# Side-chain swaps in a minibinder for a Caulobacterales response regulatory domain

The target was a response regulatory domain-containing protein from Caulobacterales, or possibly one domain of it.

Target sequence: MKPPSKVMIVEDEALVAMMVEDMLGDLGCEVAGSFGAVDDALAWLDSGQPAPDGAVLDVNIGGEMVFPVAEALREQGVPFVFATGYGDLPRRGFENVEVLAKPINVGALRQAIDKFRAG

Starting binder sequence: SRRAADLAWLRRLAAASSQVPERVGEMLIAVYESDDPERAAAEAIREMRERGQDRPELHQVLPYIIARRRAQ

Backbone model:
């Protein structure tokens, strides 16, 4: 049996982050790390830790856009999805990245995570 | 049981003290335990908005709590 996927979360609202962690657990995933700020997520990605298997990124993190984290993940070959409360977001080179509408649906999250299995 | 696991999770959310006000945690548990959780959630949001304390994250978390309650 394969080890569970390790998924990174970037979300500035503690309640939402804990909700996503609960969803990931129900889907058989582990949380690689949960970060409420862009700089903390970037420092973790640059820390020499093994790369996560995927990531869930809230687009707007306390007024700061998550795109530098998305760029770092792309450079490491890590798949990811965005979450947004508006359904439409400015996409600066990320036009082909999947977007999950908030409130995040467990079924939609499962489908997105299944795609992280790019073998 | 699923209900017991849900309540344990909700108590952990409520206990996340530095980032979750105690009143918000108590409200989440009250919504889960309500006879009509959809109505309880709508009332809680209205009351917070009237106090100028609307929290955008509740619009995501409350539907999830309701869904867990209904999954019985």
């Amino acid at each position: 049996m394969k080890p569970p996927s390790k998924v990174m979360i970037v979300e500035d609202e503690a309640l939402v982050a804990m909700m996503v962690e609960d969803m990931l657990g129900d889907l058989g995933c582990e949380v690689a790390g949960s970060f409420g700020a862009v700089d903390d997520a970037l420092a973790w990605l640059d820390s020499g830790q093994p790369a996560p298997d995927g990531a869930v990124l809230d687009v707007n993190i306390g007024g700061e856009m998550v795109f530098p984290v998305a760029e770092a993940l792309r450079e490491q070959g890590v798949p990811f999805v965005f979450a947004t409360g508006y359904g439409d977001l400015p996409r600066r080179g990320f036009e082909n990245v999947e977007v999950l509408a908030k409130p995040i649906n467990v079924g939609a999250l499962r489908q997105a995570i299944d795609k992280f299995r790019a073998g | 049981s699923r209900r017991a696991a849900d309540l344990a999770w909700l108590r952990r959310l409520a206990a996340a003290s530095s980032q979750v006000p105690e009143r918000v945690g108590e409200m989440l548990i009250a919504v889960y335990e309500s006879d009509d959780p959809e109505r309880a959630a709508a009332e809680a949001i209205r009351e917070m908005r009237e106090r100028g304390q609307d929290r955008p994250e509740l619009h995501q978390v409350l539907p999830y709590i309701i869904a867990r309650r209904r999954a019985q």

All structures and changes in binding described here came from prediction, not experiment.

## Leu58 to Glu and Gln60 to Arg

The starting binder served as the template for two swaps in helix 4. Leu58 grazed the target's Leu15, while Gln60 lay against its Val16, Met19, Lys102 and Pro103. Incorporating Glu58 and Arg60 was predicted to reduce affinity sharply. No reliable binding geometry emerged. Arginine may have repelled the target's Lys102, but neither swap was tested alone.

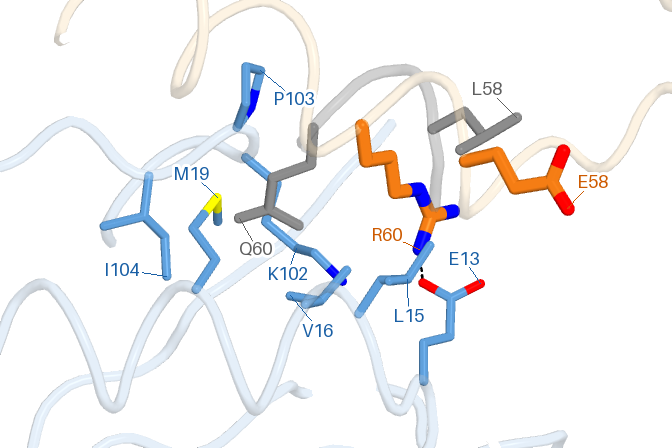
Gln60 to Arg and Leu58 to Glu, old side chains gray and new orange, with target residues including Leu15, Val16 and Lys102 in blue. Throughout, dashed lines are the polar contacts of just the one model drawn; the text follows the consensus of the predictions, so the two can differ.

## Leu13 to Phe

Leu13, in the binder's helix 1, touched the target's Leu15 and Met18. Phenylalanine probably impaired binding, according to the prediction. The complex became uncertain, perhaps because a rigid ring fitted poorly where leucine had sat.

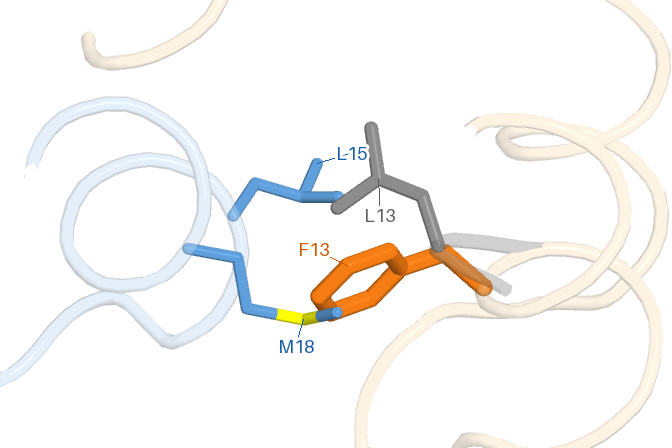
Leu13 to Phe, overlaid on the template's pose, beside target Leu15 and Met18.

## Val20 to Ile and Met48 to Ile

The binder's loop residue Val20 met target Leu15, whereas Met48 in helix 3 had no lasting target contact. With isoleucine at both positions, predicted binding was essentially unchanged relative to the template. Ile20 still met Leu15 and Ile48 stayed off the interface. Neither swap was kept.

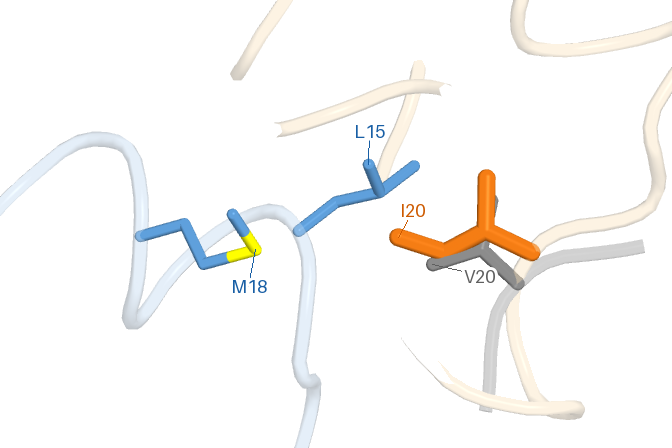
Val20 to Ile, with target Leu15 and Met18.

## Val20 to Ile and Tyr64 to Arg

The same loop swap beside target Leu15 was paired with one in helix 4, where Tyr64 rested against the target's Met19, Asp22 and Met23 and hydrogen-bonded to Asp22. Incorporating Ile20 and Arg64 was predicted to reduce affinity greatly. The binder could not be placed reliably. Since Ile20 had been tolerated earlier, Arg64 was the likelier cause.

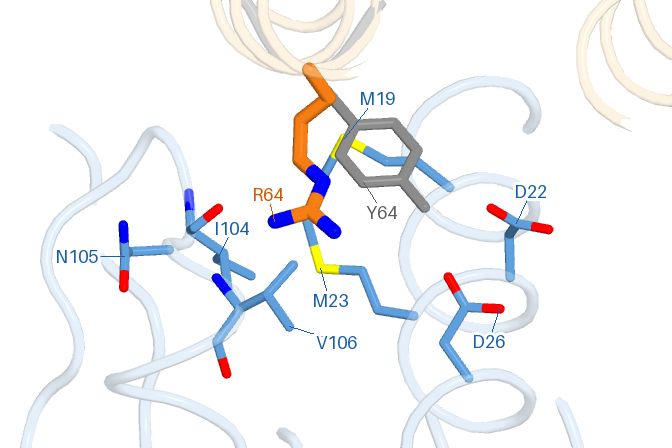
Tyr64 to Arg, overlaid on the template's pose, near target Met19, Asp22 and Met23.

## Ala44 to Val and Tyr64 to Arg

Ala44, in the binder's helix 3, lay off the interface, while Tyr64 covered the target's Met19, Asp22 and Met23. As modelled, the two swaps probably impaired binding severely. Again no dependable complex formed. Although arginine can pair with aspartate, it presumably could not replace an aromatic ring against two methionines.

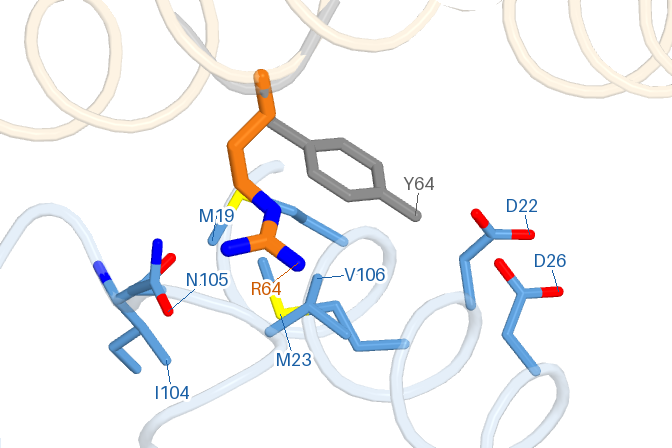
Tyr64 to Arg, superimposed on the template's pose, with target Met19, Asp22, Met23 and Asp26.

## Ala4 to Glu

Ala4, early in the binder's helix 1, made no persistent contact with the target. With glutamate there, computed binding stayed about level with the template. The new side chain also found no partner, which likely explained the indifference, and the starting binder remained the template.

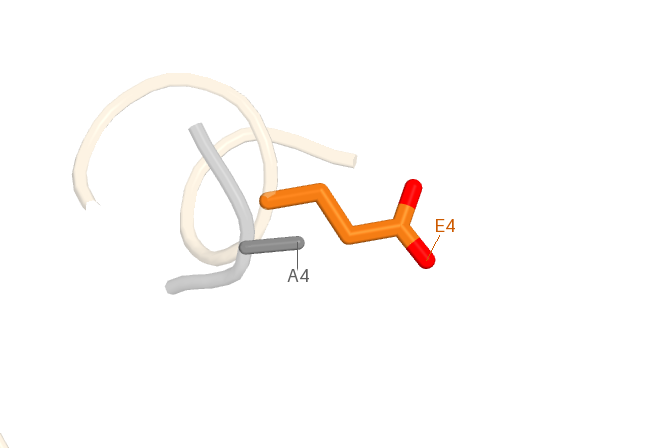
Ala4 to Glu, with no target residue near enough to draw.

## Glu57 to Tyr and Val61 to Leu

In the binder's helix 4, Glu57 touched the target's Leu15 and Glu13, bringing two negative charges together. Val61 touched the target's Leu15 and Val16. Incorporating Tyr57 and Leu61 was predicted to boost affinity, and this design became the template.

Tyr57 kept the same neighbours without the repulsion, and Leu61 lay against target Leu15 and Met19. The binder's Pro63 also reached target Pro103, and its Tyr64 reached target Val106. Charge relief and fuller hydrophobic packing could both have contributed.

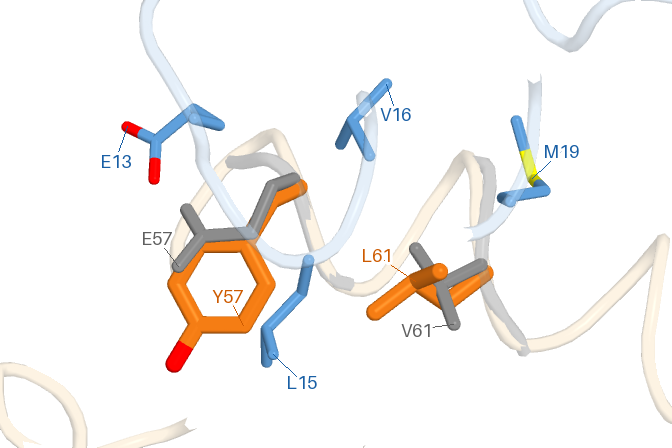
Glu57 to Tyr and Val61 to Leu, with target Glu13, Leu15, Val16 and Met19.

## Tyr57 to Glu and Pro63 to Leu

In the new template's helix 4, Tyr57 contacted target Glu13 and Leu15, and Pro63 contacted target Pro103. Restoring Glu57 while adding Leu63 probably impaired binding, by the computed comparison. Glu57 again faced the like charge of Glu13 and missed Leu15, while Leu63 still met Pro103. The binder's Tyr64 lost target Val106. Renewed repulsion was a plausible cause, though Leu63 may have shared the blame.

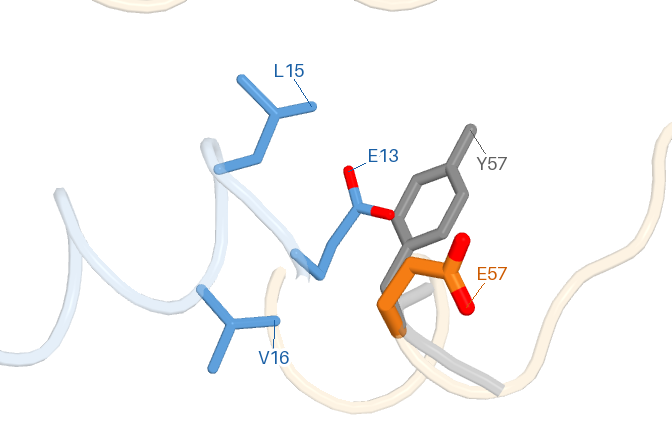
Tyr57 to Glu, with target Glu13, Leu15 and Val16.

## Trp9 to Leu

Trp9, in the binder's helix 1, spanned the target's Met19 and Asp22. With leucine, predicted binding was weakened relative to the template. Leu9 reached only Asp22, and the binder's Tyr64 lost target Val106. The broad indole ring apparently covered Met19 in a way that leucine could not.

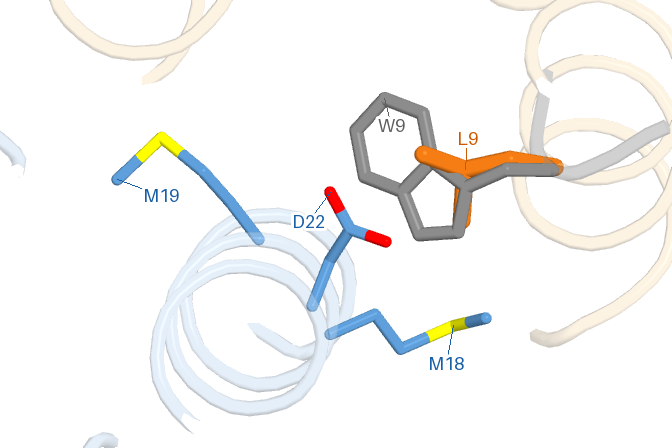
Trp9 to Leu, with target Met18, Met19 and Asp22.

## Leu13 to Tyr

The binder's Leu13 still nestled against target Leu15 and Met18. Incorporating tyrosine was predicted to reduce affinity steeply. As with phenylalanine, no trustworthy arrangement appeared. The site seemed ill suited to aromatic rings, and burying a hydroxyl may have added to the cost.

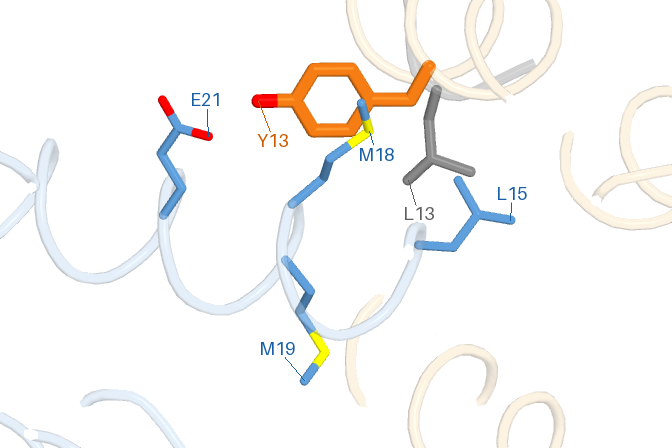
Leu13 to Tyr, with target Leu15, Met18, Met19 and Glu21.

## Tyr64 to Arg and Arg68 to Asp

The binder's Tyr64 touched target Met19, Met23 and Val106 and hydrogen-bonded to Asp22. One helical turn along, Arg68 formed salt bridges with target Asp22 and Asp26. The prediction was that these swaps probably impaired binding drastically. The binder's placement was unresolved. Beyond the loss of the ring, Asp68 would presumably have set a negative charge against two others.

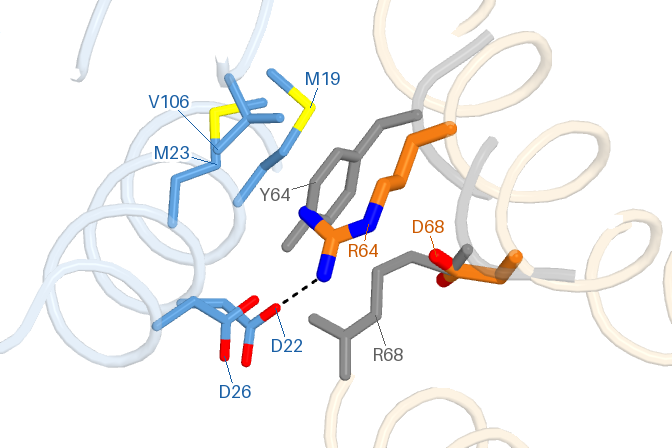
Tyr64 to Arg and Arg68 to Asp, with target Met19, Asp22, Met23 and Asp26.

## Tyr64 to Glu

This design changed only the binder's Tyr64, the partner of target Met19, Asp22, Met23 and Val106. With glutamate, computed binding was greatly weakened relative to the template. No convincing complex remained. Glutamate likely sacrificed the hydrophobic cover while repelling Asp22.

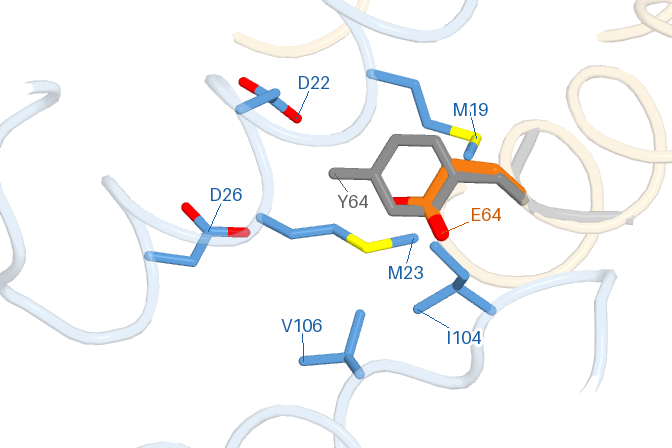
Tyr64 to Glu, overlaid on the template's pose, near target Met19, Asp22, Met23 and Asp26.

## Val20 to Thr

Val20, in the binder's loop, leaned on target Leu15. Incorporating threonine was predicted to boost affinity, and the swap joined the template. Thr20 had no consistent contact with the target, so the contacts did not explain the gain.

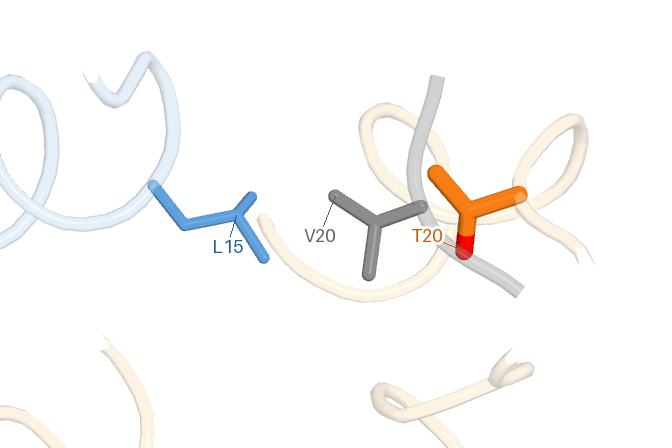
Val20 to Thr, with target Leu15.

## Leu13 to Ile and Tyr64 to Asn

The binder's Leu13 adjoined target Leu15 and Met18, and its Tyr64 engaged target Met19, Asp22, Met23 and Val106. As modelled, this pair of swaps probably impaired binding heavily. Ile13 retained both neighbours, but Asn64 touched only Met19 and made no hydrogen bond to Asp22. This pointed to position 64, where even an uncharged replacement seemed inadequate.

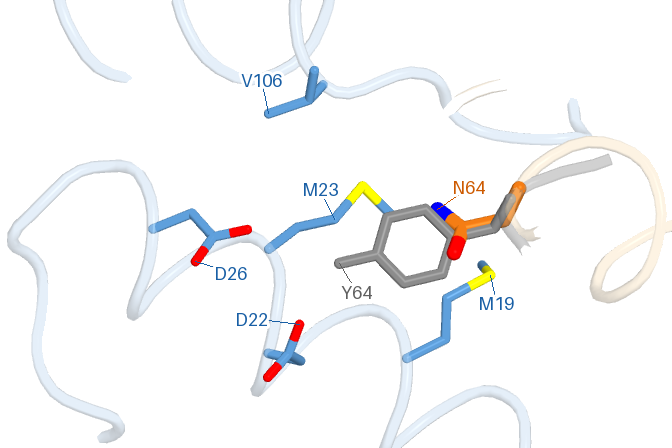
Tyr64 to Asn, with target Met19, Asp22, Met23 and Val106.

## Leu28 to Phe

Leu28, in the binder's helix 2, had originally touched target Leu15 but no longer did so steadily. With phenylalanine, predicted binding was improved relative to the template, and the swap was carried forward. Phe28 only brushed Leu15, but the binder's Leu61 gained contact with target Val16. The larger ring may have acted indirectly, adjusting how helix 4 sat.

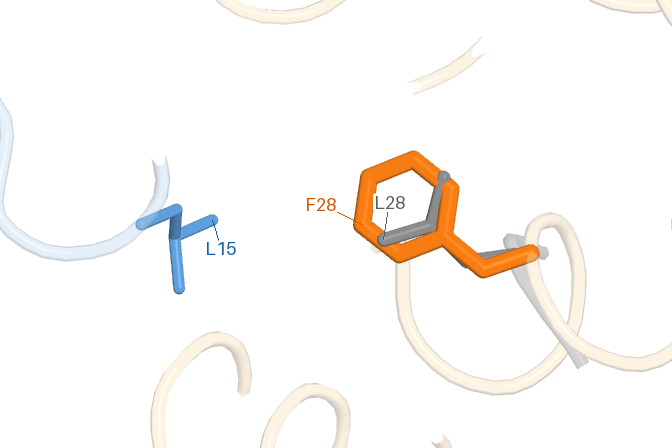
Leu28 to Phe, with target Leu15.

## Tyr57 to Phe and Gln60 to Asp

In this template's helix 4, Tyr57 touched target Leu15, and Gln60 touched target Val16 and Lys102. Incorporating Phe57 and Asp60 was predicted to reduce affinity. Phe57 met target Glu13 and Leu15, while Asp60 kept Val16 and formed a salt bridge with Lys102. These contacts did not account for the loss. Stripping water from aspartate may have cost more than the bridge returned, but the swaps were not separated.

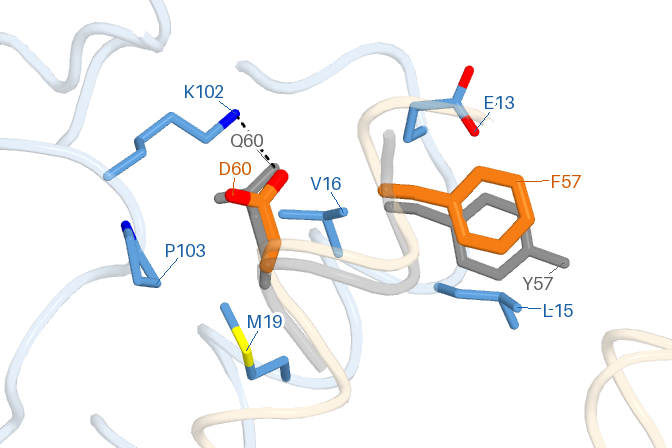
Gln60 to Asp and Tyr57 to Phe, with target Glu13, Leu15, Val16 and Lys102.

## The resulting binder

The best design combined Val20 to Thr, Leu28 to Phe, Glu57 to Tyr and Val61 to Leu. It was predicted to bind far better than the starting binder, through a confidently modelled interface.

Final binder sequence: SRRAADLAWLRRLAAASSQTPERVGEMFIAVYESDDPERAAAEAIREMRERGQDRPYLHQLLPYIIARRRAQ

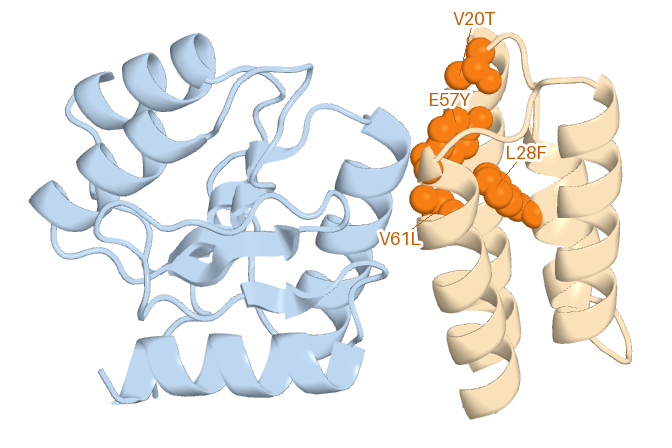
The whole final complex, target pale blue and binder pale orange, with side chains that differ from the start as orange spheres.

## What the target favored

The predictions favored hydrophobic cover for the target's helical patch of Leu15, Val16, Met18, Met19 and Met23, with polar partners at its acidic edge. The binder's helix 4 supplied much of both. Tyr64 combined a ring against the methionines with a hydrogen bond to target Asp22, and Arg68 offered positive charge to target Asp22 and Asp26. Uncharged Tyr57 and aliphatic Leu61 were favored as a pair, while Gln60 and Pro63 met the target's loop at Lys102 and Pro103.

On the binder's helix 1, the predictions preferred a large aromatic at position 9 and leucine over an aromatic at position 13. Thr20 and Phe28 helped despite little direct contact.

The changes to avoid in the binder were replacing Tyr64 with a charged or small polar residue, shrinking Trp9 and putting a ring at position 13. Paired swaps also argued, less directly, against an acid at position 57 or 68 and against either charge at position 60.